# Design review: a nanobody against a bacterial antibiotic biosynthesis monooxygenase

Target, antibiotic biosynthesis monooxygenase: MHAIYFRWKVASGHEQDFERAWQELTELIRAERGGLGSRLHRCADGHYFAYAQWPSELVWAVQPEPTARMAELRNQMRACAELVDGPLRGDVVADLLVSATPE

Starting nanobody, numbered sequentially along the chain: QVQLQESGGGLVQSGGSLRLSCAASRNISDFFLMGWYRQAPGNQRELVASINVLGRTFYVDSVKGRFTISRDIAENTVYLQMNSLNPEDTAVYYCKGRLVENLKLVQYWGKGTQVTVSS

A model of the two together, with the target as the first chain:
């Protein structure tokens, strides 16, 4: 399993639009590209960070160009926020996460 | 090189059920994503459901609660159980698999199976 980290600075007043675009994009990545899900986090200073999972680095690396809808959602996120860190990537070597949300 | 073969299509009354099967010529655990797509006459082919390497599923809104995607690794087969069918589900249904071969993304389509739902 391969993990990816991103961090954005979201413009004040644009948080809901950013979160909506991020969520829809993440659902498409799960459905169409084989991503294993992601979690988005809001920080007190207007930053957001996300943790995402993929089956392997190779699966992530070979992904084709975004679809028109994925590109539009990325443009919507860029209109609300600046990517300030990432992608930081690594293979999972120990996984002790416990889900707070039941299946 | 890889073959996907759909079966289980046919004519069914509205409210009825069908189970589609997609048999693969290689181990389906090699696919990082498998799914069902459908194409009605005059429309683009659209995603219906997908299943990933962890067995996590995705459904488009129009089929949630009615359709179930599953897989049997021992049988090398992916299924689509379709319940509460309505005429808007009428389409050719295609199986799709995605994997990495020789450091490249490769995808395979089945030839499709017709599903016709009469009112």
């Amino acid at each position: 399993m391969h993990a990816i980290y991103f961090r954005w600075k979201v413009a004040s007043g644009h948080e809901q639009d950013f979160e909506r675009a991020w969520q829809e994009l993440t659902e498409l990545i799960r459905a169409e590209r084989g991503g294993l899900g992601s979690r988005l986090h809001r920080c007190a200073d207007g930053h957001y960070f996300a943790y995402a999972q993929w089956p392997s680095e190779l699966v992530w690396a070979v992904q084709p160009e975004p679809t028109a809808r994925m590109a539009e959602l990325r443009n919507q996120m860029r209109a609300c926020a600046e990517l300030v860190d990432g992608p930081l990537r690594g293979d999972v070597v120990a996984d002790l996460l416990v889900s707070a949300t039941p299946e | 090189q890889v073959q996907l073969q759909e079966s289980g299509g046919g004519l069914v009354q509205s409210g009825g059920s069908l189970r589609l099967s997609c048999a693969a010529s290689r181990n389906i655990s090699d696919f990082f994503l498998m799914g069902w797509y459908r194409q009605a006459p005059g429309n683009q082919r659209e995603l219906v459901a997908s299943i990933n390497v962890l067995g996590r599923t995705f459904y488009v809104d129009s089929v949630k609660g009615r359709f179930t995607i599953s897989r049997d690794i021992a049988e090398n087969t992916v299924y689509l159980q379709m319940n509460s069918l309505n005429p808007e589900d009428t389409a050719v249904y295609y199986c799709k698999g995605r994997l990495v071969e020789n450091l490249k993304l490769v995808q395979y389509w089945g030839k499709g199976t017709q599903v016709t739902v009469s009112s």

All structures and binding effects described here come from a prediction model, not from laboratory measurement.

## 1. L54->K and F58->M

With L54->K and F58->M in CDR2, the candidate greatly underperforms the starting baseline in silico. In the baseline, L54 rests against target L36 and F58 against target A31. The candidate cannot be placed reliably, so its contacts are unknown. A charged lysine may suit the hydrophobic target L36 poorly, but either edit could be responsible.

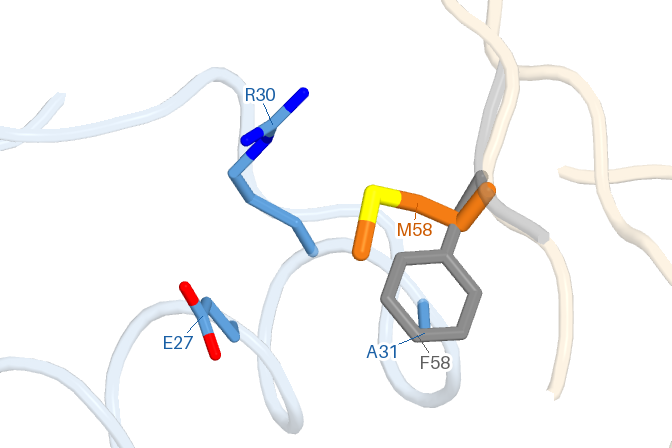
F58->M beside target E27, R30 and A31, with the old side chain gray, the new one orange and target residues blue. Dashes in these pictures mark polar contacts in a single prediction; a bond that most other predictions lack is treated as absent in the text.

## 2. V53->Y

The CDR2 edit V53->Y leaves predicted binding about the same and is not kept. Tyrosine touches target L36 and P55 just as valine does, while binder N52 loses its contact with target L36. The site appears to have room for an aromatic ring, with no net benefit in this setting.

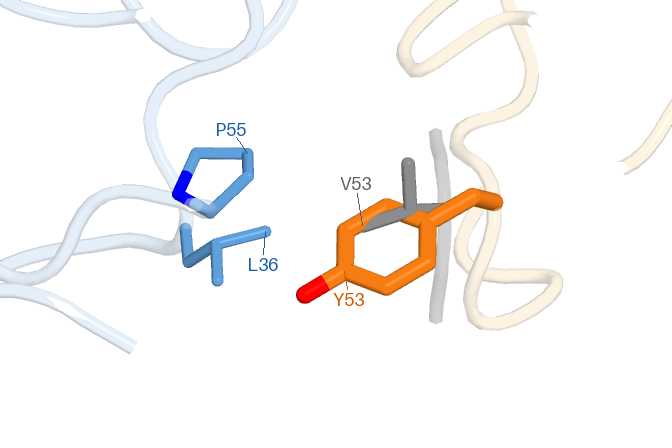
V53->Y with target L36 and P55.

## 3. L33->N and R98->L

Combining L33->N in CDR1 with R98->L in CDR3 is predicted to weaken binding. Binder L33 lies across target E32, R33 and G34. Binder R98 hydrogen-bonds to the backbone of target E32, but also sits near the like charge of target R33. The candidate yields no dependable complex, and the pair does not reveal which edit is costly.

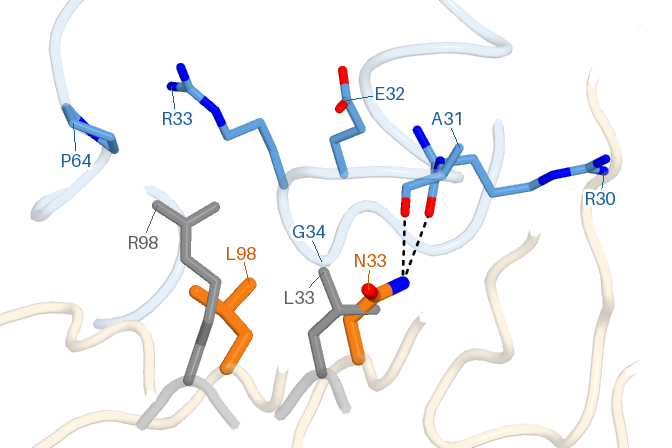
L33->N and R98->L with target R30 through G34 and P64.

## 4. L33->N

On its own, L33->N is far inferior by the score, and the model again finds no convincing placement. A polar amide probably cannot replace leucine's packing along target E32, R33 and G34. The loss is larger than in candidate 3, which hints that R98->L was not the harmful half of that pair.

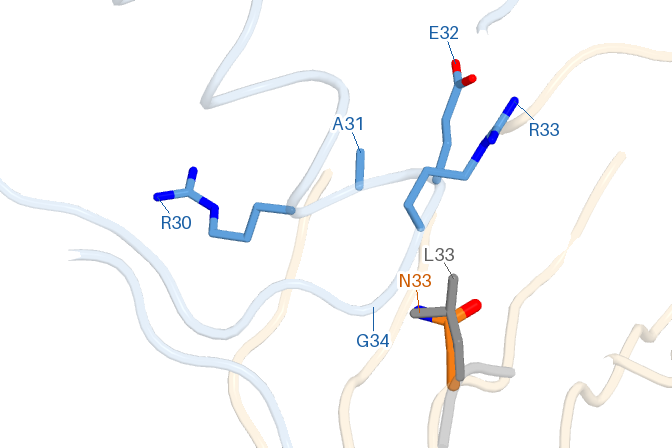
L33->N beside target R30 through G34.

## 5. F32->W

Enlarging a CDR1 ring with F32->W is predicted to weaken binding sharply. Binder F32 spans target G34, in a loop, and target V59, in a helix. Tryptophan's fused rings may be too bulky for that space, although the predicted complex is too uncertain to show a clash.

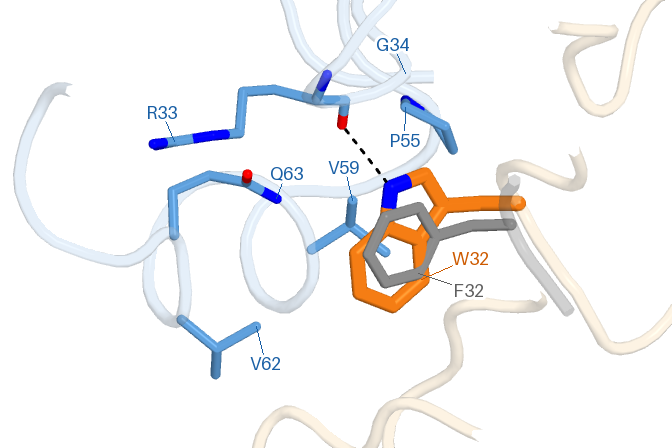
F32->W among target R33, G34, P55, V59, V62 and Q63.

## 6. S50->F and T57->D

The CDR2 pair S50->F and T57->D underperforms by a wide margin in silico. In the baseline, S50 hydrogen-bonds to the backbone of target A31, and T57 only grazes target R30. No trustworthy arrangement emerges for the candidate. Phenylalanine removes the bonding hydroxyl and adds bulk close to the target backbone, a plausible cost that cannot be separated from the aspartate's effect.

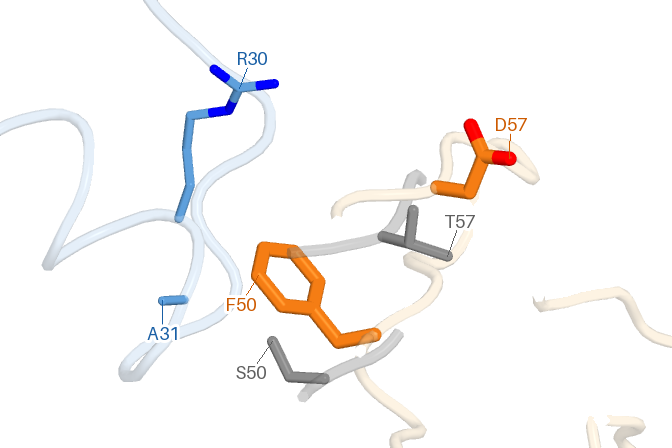
S50->F and T57->D with target R30 and A31.

## 7. S50->G and F58->W

A candidate carrying S50->G and F58->W in CDR2 is inferior by the score. Both original residues meet target A31, S50 through a hydrogen bond and F58 through packing. Glycine gives up the hydroxyl, and tryptophan may crowd the same spot. With no reliable placement, both explanations remain conjecture.

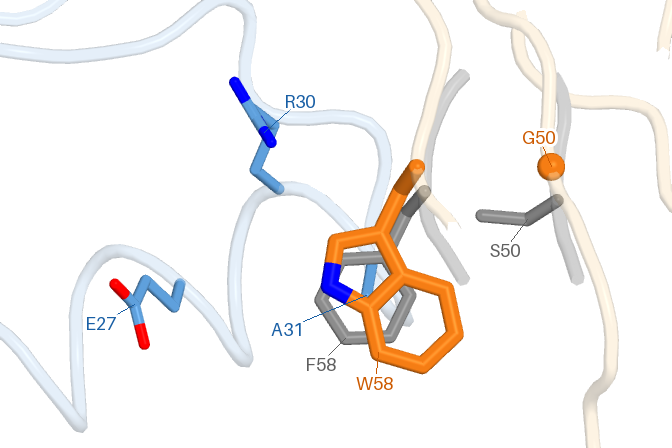
F58->W and S50->G near target E27, R30 and A31.

## 8. L54->N

L54->N in CDR2 is predicted to weaken binding. Asparagine still reaches target L36, as leucine does, so the difference probably lies in the quality of the contact. An amide is costly to take out of water, and a leucine side chain offers it no hydrogen bond in return.

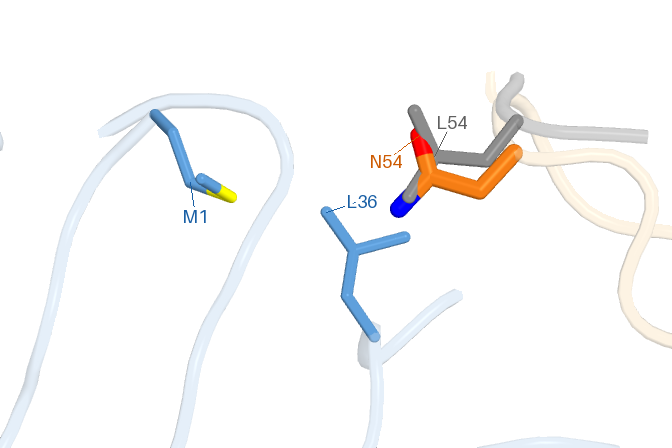
L54->N with target M1 and L36.

## 9. L33->M and F58->Y

Together, L33->M in CDR1 and F58->Y in CDR2 underperform heavily in silico. The baseline sets L33 against target E32, R33 and G34, and F58 against target A31, whereas the candidate has no well-defined binding position. Both edits are chemically conservative, which suggests that at least one of these sites is sensitive to side-chain shape.

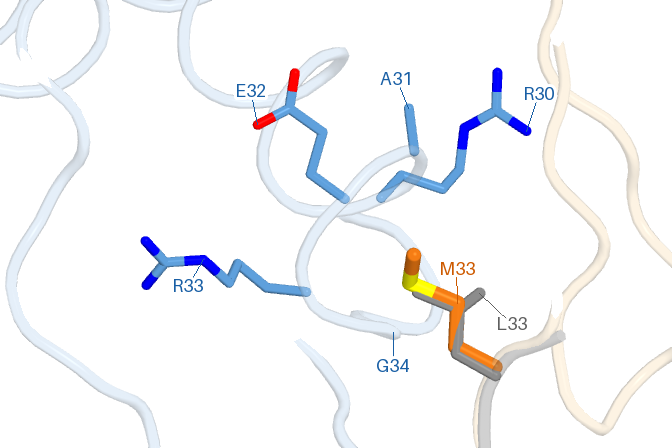
L33->M alongside target R30 through G34.

## 10. L54->V and L105->T

With L54->V in CDR2 and L105->T in CDR3, the candidate is level with the baseline by the score, and neither edit is kept. V54 preserves the contact with target L36. T105 still touches target P64, but trades leucine's packing against target V62 for a hydrogen bond to its backbone. Elsewhere, binder F58 reaches target E27, and binder R56 approaches the like-charged target R30. Gains and costs may cancel.

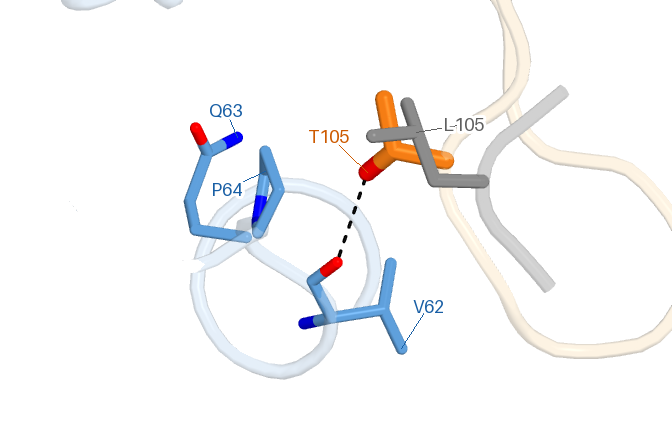
L105->T with target V62, Q63 and P64.

## 11. V53->L

The CDR2 edit V53->L underperforms in silico. Leucine keeps valine's contact with target P55 but loses target L36. Binder F32 now also touches target P55, and binder R56 again comes near target R30. Since tyrosine is tolerated here, leucine's shape is a likelier problem than its size, and repulsion between the arginines may contribute.

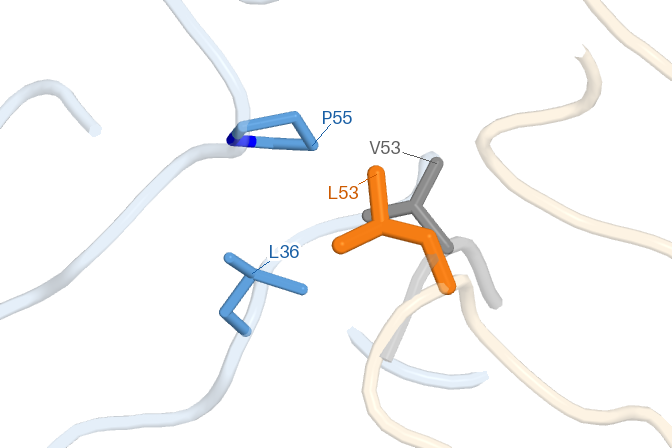
V53->L beside target L36 and P55.

## 12. R56->N

R56->N in CDR2 is predicted to strengthen binding, and this candidate becomes the baseline. Neither residue holds a stable contact with the target, so direct contacts do not explain the gain. Candidates 10 and 11 both place binder R56 near target R30, suggesting that a neutral side chain removes an occasional repulsion.

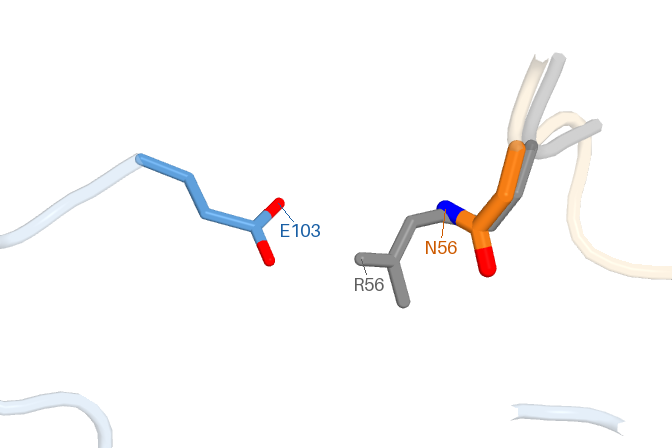
R56->N with target E103.

## 13. N52->T and L105->I

Adding N52->T in CDR2 and L105->I in CDR3 gives a candidate inferior by the score to the new baseline. T52 keeps asparagine's contact with target L36, but binder V53 loses its own. I105 touches target V62 and Q63 instead of V62 and P64, and binder V100 gains target V62. Both new side chains branch close to the backbone, and either may shift the surrounding packing unfavorably.

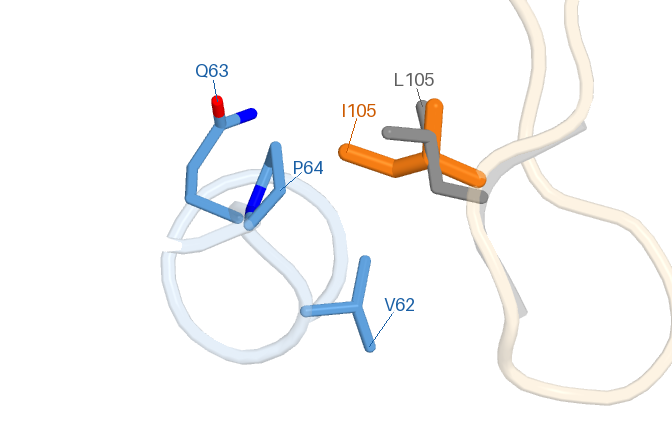
L105->I near target V62, Q63 and P64.

## 14. F58->A and Q107->E

The pair F58->A in CDR2 and Q107->E in CDR3 outperforms the baseline in silico, and both edits are carried forward with R56->N. Alanine still touches target A31, so that contact needs no ring. Position 107 has no lasting target contact before or after, and binder F32 loses target G34. Less bulk at 58 or a more negative binder near the target's arginines could help, but neither edit is tested alone.

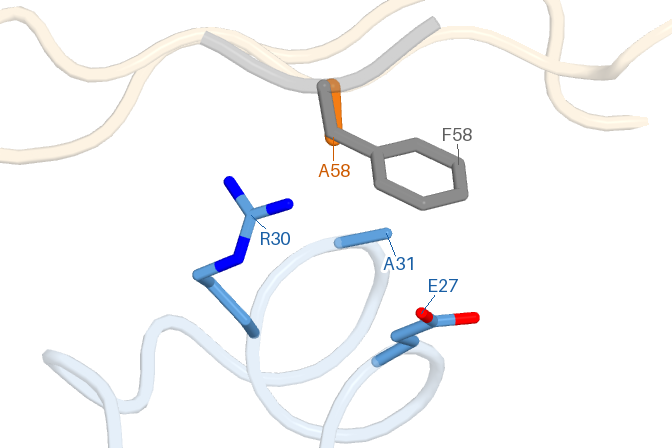
F58->A with target E27, R30 and A31.

## 15. L33->H and L105->A

Predicted binding weakens with L33->H in CDR1 and L105->A in CDR3. Histidine retains the contacts with target E32, R33 and G34 and adds a hydrogen bond to the backbone of target A31. However, binder R98 loses its bond to target E32, and the short A105 keeps target V62 but no longer reaches P64. The new bond apparently does not offset the other changes.

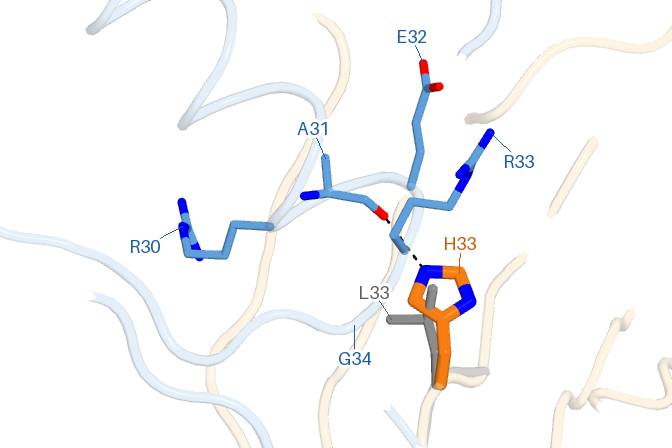
L33->H beside target R30 through G34.

## 16. V53->Y and R98->L

V53->Y in CDR2 with R98->L in CDR3 is superior by the score, and both edits join the baseline. Y53 keeps target L36 and P55, and binder F32 regains target G34. L98 only brushes target E32, giving up arginine's hydrogen bond but also removing a positive charge beside target R33.

Since V53->Y alone is neutral in candidate 2, relief of repulsion is an attractive explanation. The baseline has changed since then, however, so the gain cannot be assigned to R98->L alone.

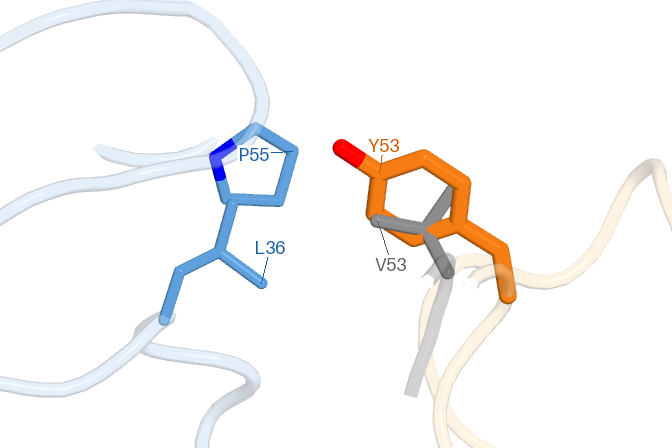
V53->Y alongside target L36 and P55.

## 17. V100->F

The CDR3 edit V100->F is predicted to weaken binding greatly. Valine sits against target L58 and V59, whereas phenylalanine meets L58 and V62. Binder L33, L47 and L54 lose target G34, A31 and L36, respectively. Binder Y37 and K96 form new hydrogen bonds with target E32, and binder F32 reaches target P55. Such widespread changes suggest that the ring pushes the whole nanobody out of its preferred position.

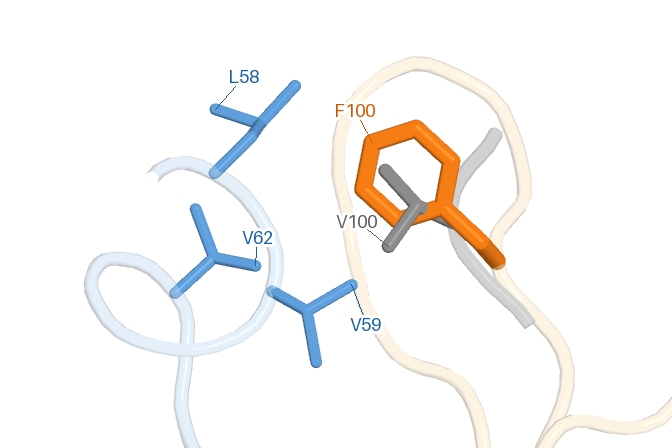
V100->F with target L58, V59 and V62.

## 18. S50->W

S50->W in CDR2 is far inferior by the score. Tryptophan lies against target R30 and A31 in place of serine's hydrogen bond to the A31 backbone. Binder F32 shifts from target G34 to P55, binder L33 leaves target R33 and G34 and gains A31, and binder L98 meets target R33. Bulk here seems to displace CDR1, consistent with the large loss in candidate 6.

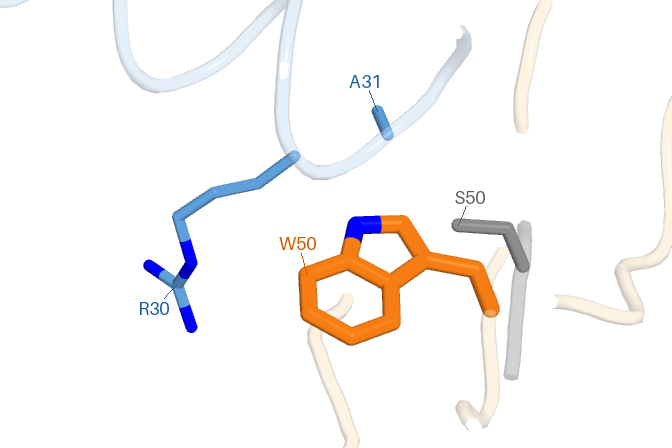
S50->W beside target R30 and A31.

## 19. F32->Q and T57->D

With F32->Q in CDR1 and T57->D in CDR2, the candidate underperforms in silico and is not kept. Q32 retains target V59 but loses G34. Position 57 hydrogen-bonds to target R30 through its own backbone with either side chain, and aspartate shows no added salt bridge.

Binder Y53, V100 and L105 lose target L36, V59 and P64, respectively, while binder Y37 bonds to target E32 and binder L98 meets target R33. Losing the ring may loosen the hydrophobic packing, though T57->D could share the blame.

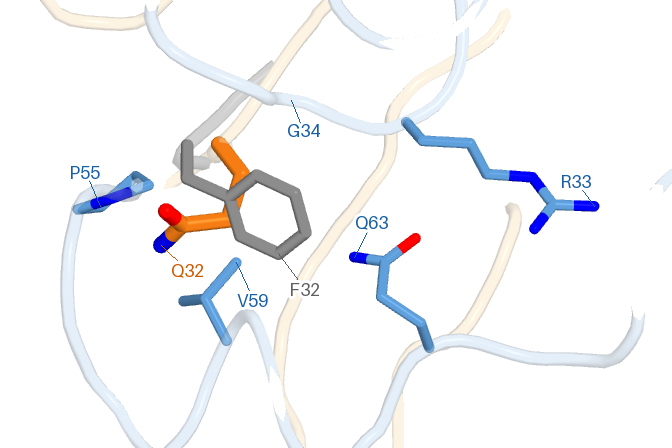
F32->Q among target R33, G34, P55, V59 and Q63.

## The resulting design and what the target favors

The best design is candidate 16, which carries V53->Y, R56->N, F58->A, R98->L and Q107->E. It far outperforms the starting nanobody in silico, and its interface is predicted with confidence.

Final sequence: QVQLQESGGGLVQSGGSLRLSCAASRNISDFFLMGWYRQAPGNQRELVASINYLGNTAYVDSVKGRFTISRDIAENTVYLQMNSLNPEDTAVYYCKGLLVENLKLVEYWGKGTQVTVSS

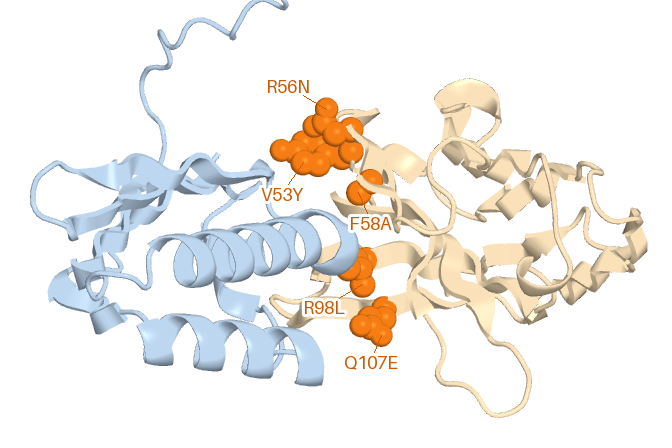
The final complex, with the target pale blue, the binder pale orange and side chains that differ from the start as orange spheres.

The predictions favor a closely fitted, mostly hydrophobic binding face. In CDR1, F32 spans target G34 and V59, while L33 covers target E32 through G34. In CDR3, a compact V100 meets target L58 and V59, L103 meets target L58, and L105 reaches target V62 and P64. Target L36 is best served by tyrosine or valine at binder position 53 and a nonpolar residue at 54. Around target A31, the preferred arrangement combines framework L47, a small hydrogen-bonding S50 and an alanine at 58, with the backbone of binder T57 bonding to target R30.

The predictions also favor less positive charge. Every retained candidate lowers the binder's net charge, plausibly suiting a site that presents target R30 and R33, although only R56->N shows the benefit in isolation. They argue against arginines near those target residues, large rings at binder positions 50 and 100, and replacing binder F32 or L33, even with similar side chains. An added hydrogen bond brings no predicted gain here when established packing is lost along with it.